Student: The target is the YkoF putative domain-containing protein, a bacterial thiamin/hydroxymethyl pyrimidine-binding protein, or possibly one domain of it. Its sequence is: MLITAQFSIYPLKVENYGDYVYDTVRIVKSFGLDVTVGPTSSVTYGDSELIFKAFNEVMRQFEGKVHFVFVITLSNACPKP

The starting antibody Fv is: VH: EVQLVESGGGLVQPGGSLRLSCAASGYTSDAYLLNWVRQAPGKGLEWMGWISNISGAAIYADSVKGRFTFSLDTSKSTAYLQMNSLRAEDTAVYYCARDNLTRNEQYWGQGTLVTVSS VL: DIQMTQSPSSLSASVGDRVTITCKASQNINKDLAWYQQKPGKAPKALIYSASKLLSGVPYRFSGSGSGTDFTLTISSLQPEDFATYYCQQDKLLEWTFGQGTKVEIK

Where do they meet?

Tutor: At a mostly helical site that includes target D19, R26, S30 and F31. Numbering is sequential along each chain. All structures and outcomes here are computed predictions, untested by experiment.

Student: What does the first trial, light L93S, do?

Tutor: Predicted affinity is about unchanged. Leucine and serine both only graze target K29, so little seems to depend on this side chain. The starting design stays.

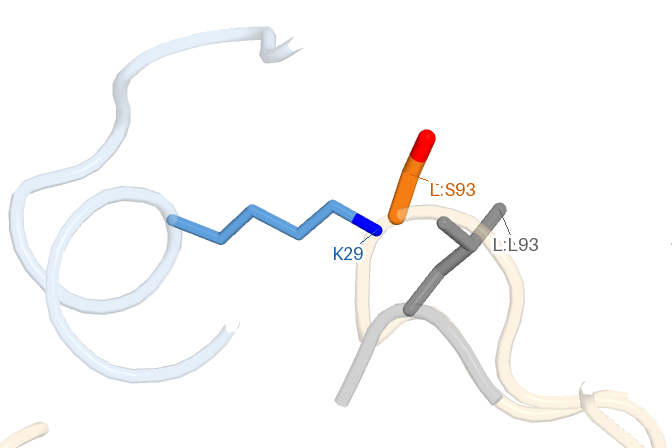
Light L93S near target K29, with the old side chain gray, the new one orange and target residues blue. Throughout, dashed lines are the polar contacts of just the one model drawn; the text goes by what most predictions agree on, which may be fewer bonds.

Student: And heavy S55V/T102N with light L94Q?

Tutor: Predicted affinity is far lower. Originally, heavy S55 hydrogen-bonds to the target S30 backbone, heavy T102 rests on target D23, and light L94 lies against target R26 and K29. Valine cannot make that hydrogen bond, but the variant has no reliable pose and the blame cannot be divided.

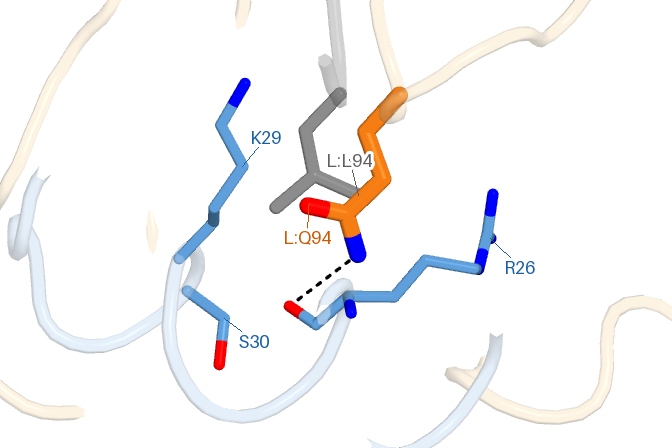
Light L94Q with target R26, K29 and S30.

Student: What about heavy I54P/A57I with light K53R?

Tutor: These changes are predicted to stabilize the complex, giving the best design so far. Heavy position 54 trades target F31 for E57, heavy I57 offers F31 a larger hydrophobic side chain, and light R53 keeps the salt bridge to target D19. Heavy D30 also gains a salt bridge to target K65, and heavy S52 a hydrogen bond to the target S30 backbone. No single change can take the credit.

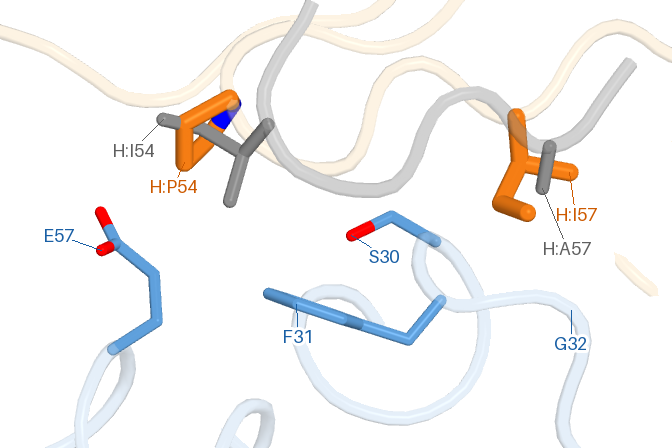
Heavy I54P/A57I with target S30, F31, G32 and E57.

Student: Building on that, how does heavy S55L fare?

Tutor: It is predicted to be very damaging. Leucine still touches target F31 but lacks the hydroxyl that bonds to the target S30 backbone, and heavy S52 loses its bond there too. A small polar residue seems to suit this spot.

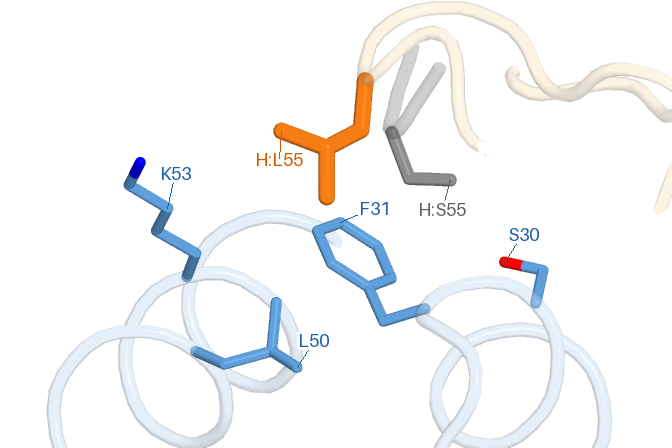
Heavy S55L with target S30, F31, L50 and K53.

Student: And heavy S52L/S55T/D99L?

Tutor: Predicted affinity is much lower, and no dependable pose emerges. The serines had bonded to the target S30 backbone, while heavy D99 paired with target R26. Leucine can do neither job, a plausible cause, though threonine's extra bulk may also matter.

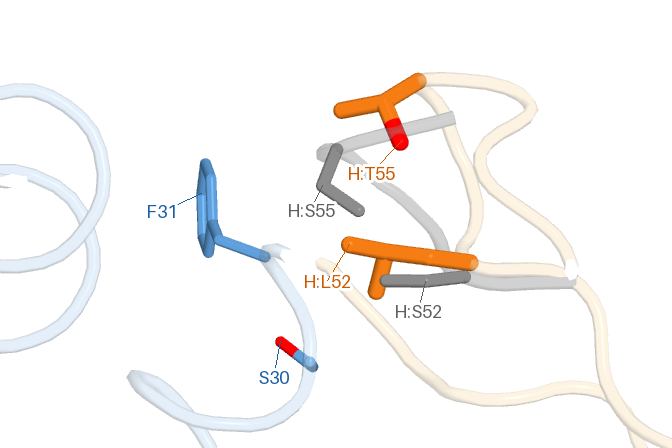
Heavy S52L/S55T, overlaid on the earlier pose, with target S30 and F31.

Student: What comes of heavy D30G with light L93F/L94Y?

Tutor: They are predicted to destabilize the complex greatly, leaving its arrangement uncertain. Glycine removes the charge that paired with target K65. Aromatic rings might also crowd target R26 and K29, where light L94 sat, while light L93 had only skimmed the surface.

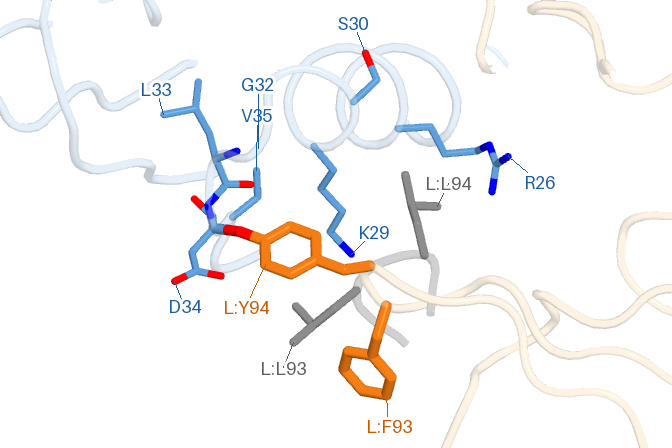
Light L93F/L94Y with target residues including R26, K29 and D34.

Student: Heavy L33G alone?

Tutor: Predicted affinity is far lower, with no trustworthy pose. The leucine only brushes target S30, so its contacts do not explain this. Perhaps it supports the neighboring antibody loops in a way flexible glycine cannot.

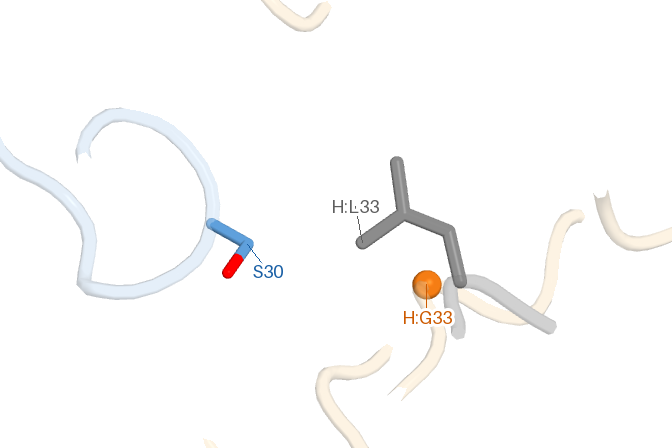
Heavy L33G, overlaid on the earlier pose, with target S30.

Student: How about heavy S52T with light D91N/L94F?

Tutor: This trial is predicted to be severely damaging, and the binder cannot be placed confidently. Heavy S52 had bonded to target S30, light D91 grazed target Y22, and light L94 met target R26 and K29. Added bulk may fit poorly, but the effects are not separated.

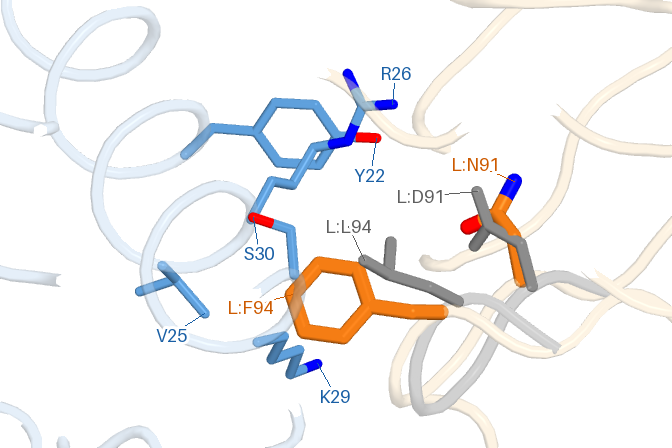
Light D91N/L94F, overlaid on the earlier pose, with target residues including Y22, R26 and K29.

Student: And heavy S29A/D30W/I57V?

Tutor: Predicted affinity is much lower. The pose shifts, and heavy position 29 loses its faint contact with target Q61. Tryptophan gives up the salt bridge to target K65 and merely skims E57 and R60, while valine sits on target G32 instead of F31. Heavy A31 also leaves target Q61, and new packing elsewhere apparently cannot compensate.

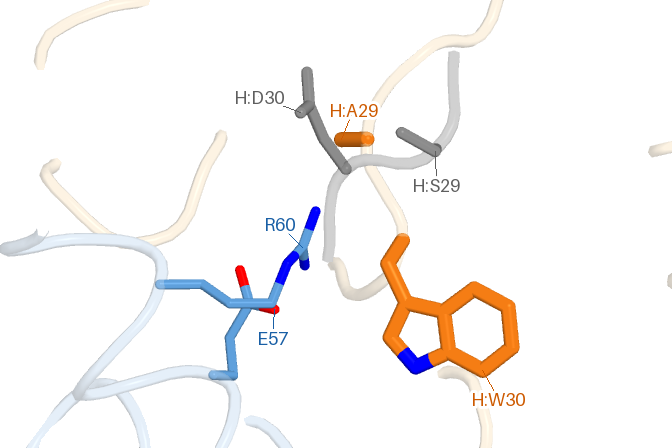
Heavy S29A/D30W with target E57 and R60, the old binder overlaid on the new pose.

Student: What does heavy I57K do?

Tutor: It is predicted to destabilize the complex strongly. Lysine leaves target F31 for G32 and a salt bridge with D34. In the shifted pose, heavy D30 and A31 lose target K65 and Q61. Hydrophobic contact with F31 seems worth more than the new charge pair.

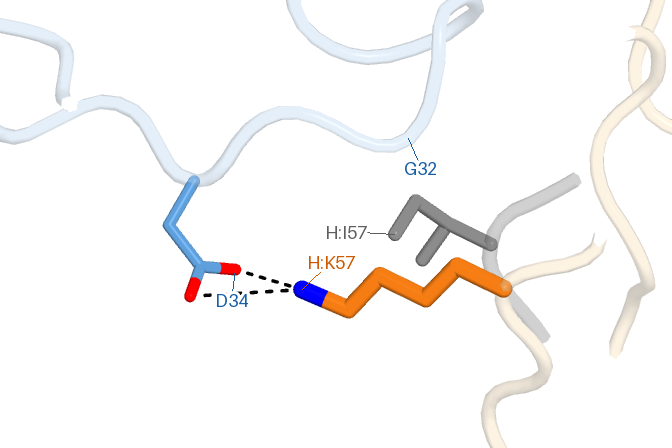
Heavy I57K with target G32 and D34, the old binder overlaid on the new pose.

Student: And heavy D30L?

Tutor: Predicted affinity is lower. Leucine swaps the salt bridge to target K65 for packing against R60 and Q61, while heavy W50 and S52 lose packing on target S30. An acid probably suits these basic neighbors better.

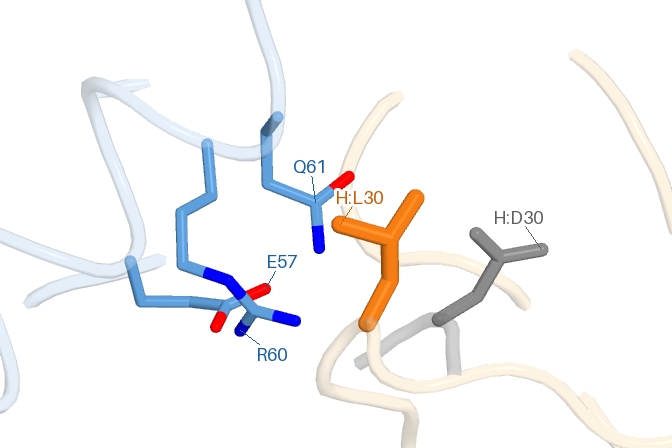
Heavy D30L with target E57, R60 and Q61, the old binder overlaid on the new pose.

Student: What about heavy A31Y?

Tutor: The change is predicted to be highly damaging. Alanine nestles against target Q61 and bonds to it through its backbone. Tyrosine instead reaches target S30 and E57, and heavy D30 loses its salt bridge, suggesting the ring is too large here.

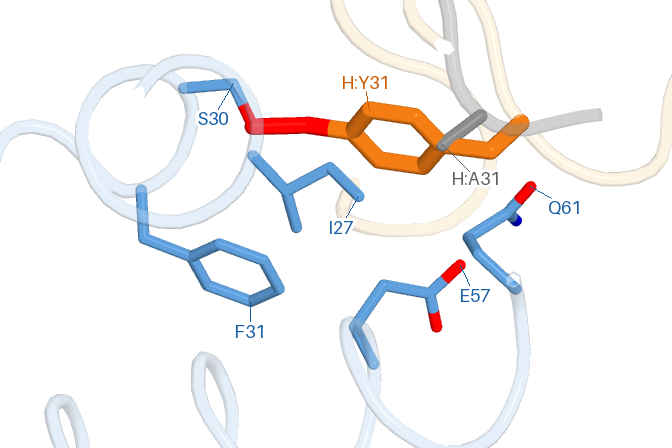
Heavy A31Y with target I27, S30, F31, E57 and Q61.

Student: Heavy S29T?

Tutor: It is predicted to be tolerated, with no clear gain, so it is not kept. Where serine grazed target Q61, threonine's backbone bonds to R60 and Q61. Losing the bridge between heavy D30 and target K65 may offset that.

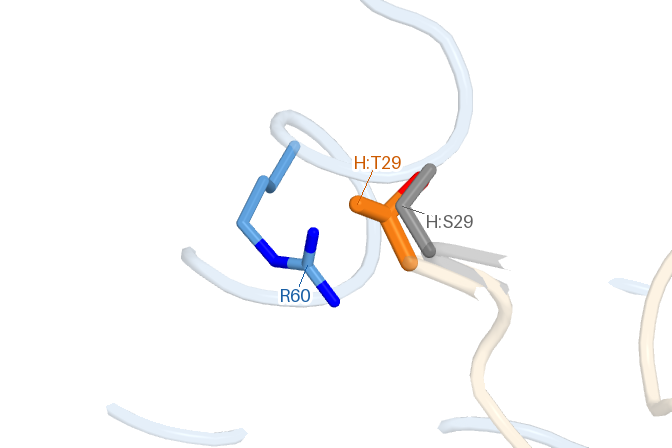
Heavy S29T with target R60.

Student: How does heavy N53S/A58T/N104R fare?

Tutor: Predicted affinity is higher, making this the best design so far. Arginine lies against target Y22, which asparagine hardly reached, and brings positive charge near target D19 and D23. Heavy D30 meanwhile switches from target K65 to R60 and Q61. Heavy positions 53 and 58 have no lasting target contact before or after, so arginine is the likeliest contributor, though it is not isolated.

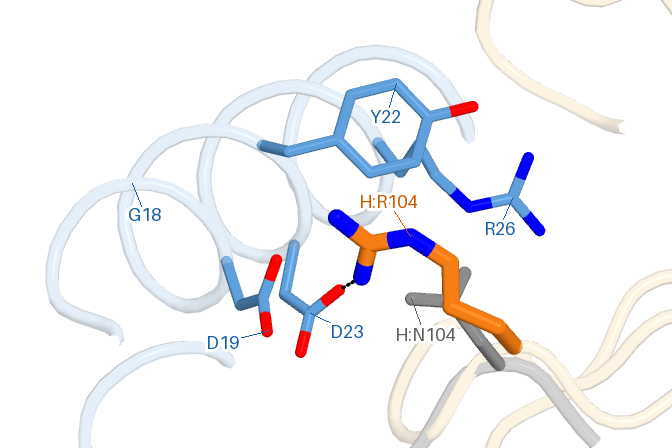
Heavy N104R with target G18, D19, Y22, D23 and R26.

Student: From there, light L55Q?

Tutor: Predicted affinity stays about level. Neither residue steadily touches the target, and the leucine is retained.

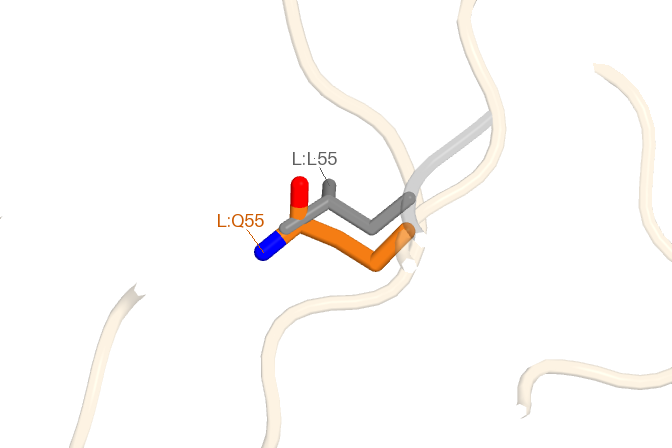
Light L55Q, with no target residue close enough to draw.

Student: And heavy T102D?

Tutor: That is predicted to destabilize the complex sharply. Threonine fits against target D23 and Q61. Aspartate pairs with target K65 instead, and heavy N100 loses its backbone hydrogen bond to target R26. Repulsion from D23 may contribute.

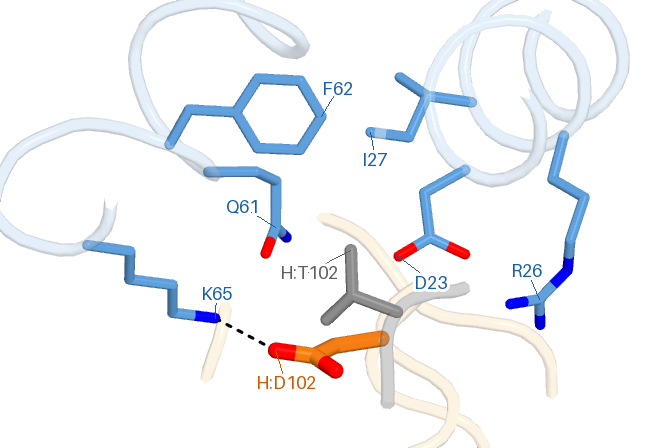
Heavy T102D with target residues including D23, R26, Q61 and K65.

Student: What does light W96Y do?

Tutor: It is predicted to be advantageous and is carried forward. Tryptophan had no steady target contact and tyrosine only grazes target R26, so the benefit may be indirect. The light D91 backbone now bonds to target K29, heavy R104 settles against target D19, and light L94 exchanges target R26 for G32.

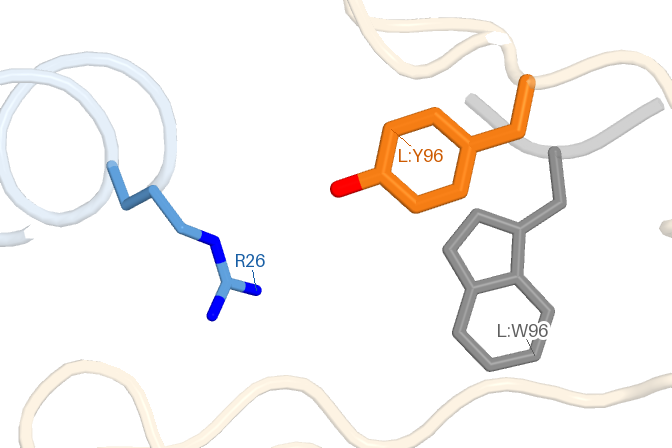
Light W96Y with target R26.

Student: And heavy L33M/R104E with light Y96F?

Tutor: Predicted affinity is lower. Heavy R104 had formed salt bridges with target D19 and D23 and leaned on Y22, whereas glutamate, probably repelled, holds none of them. Methionine keeps the contact with target S30, and phenylalanine loses the slight one with R26. The charge reversal is a likely cause, but unproven.

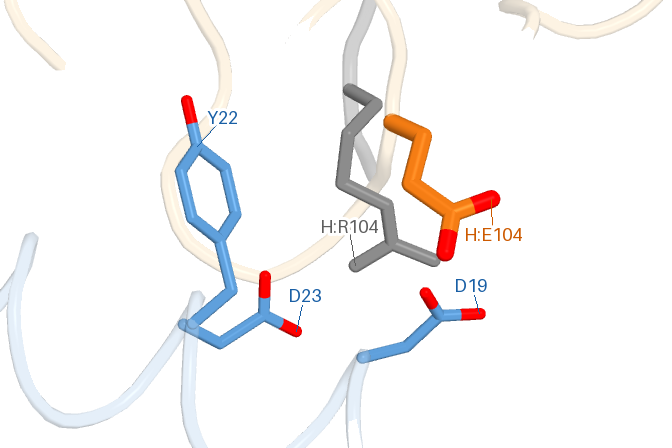
Heavy R104E with target D19, Y22 and D23.

Student: Which design is best overall?

Tutor: The one with heavy N53S/I54P/A57I/A58T/N104R and light K53R/W96Y. Its predicted affinity is far higher than at the start, and its interface is confidently modelled. Its sequence is: VH: EVQLVESGGGLVQPGGSLRLSCAASGYTSDAYLLNWVRQAPGKGLEWMGWISSPSGITIYADSVKGRFTFSLDTSKSTAYLQMNSLRAEDTAVYYCARDNLTRREQYWGQGTLVTVSS VL: DIQMTQSPSSLSASVGDRVTITCKASQNINKDLAWYQQKPGKAPKALIYSASRLLSGVPYRFSGSGSGTDFTLTISSLQPEDFATYYCQQDKLLEYTFGQGTKVEIK

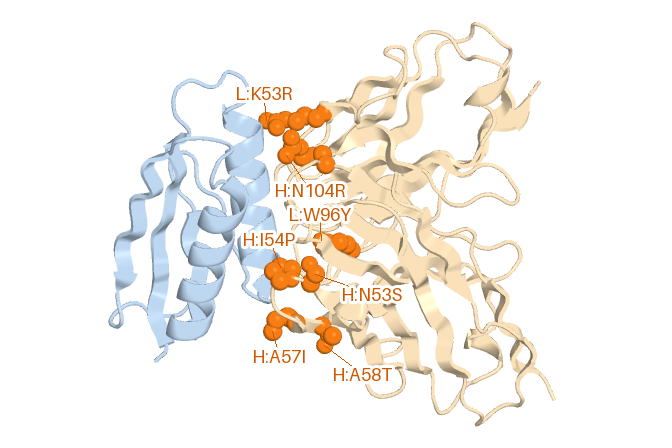
The whole final complex, target pale blue and binder pale orange, with side chains that differ from the start as orange spheres.

Student: So what does this target want from a binder?

Tutor: The predictions favor small hydrogen-bonding serines at heavy 52 and 55 for the target S30 backbone. Around them they favor hydrophobic packing, with heavy L33, W50 and L101 on target S30, heavy P54 and I57 on target F31, and light L94 by target K29.

They also favor matching charges: arginines at heavy 104 and light 53 for the acidic patch around target D19, and aspartates at heavy 99 and 30 for target R26 and R60. Tyrosine is preferred to tryptophan at light 96.

They argue against bulk at heavy 31 or 55, glycine at heavy 33, lysine at heavy 57 and aspartate at heavy 102. A new salt bridge seems a poor trade when it displaces existing packing and hydrogen bonds.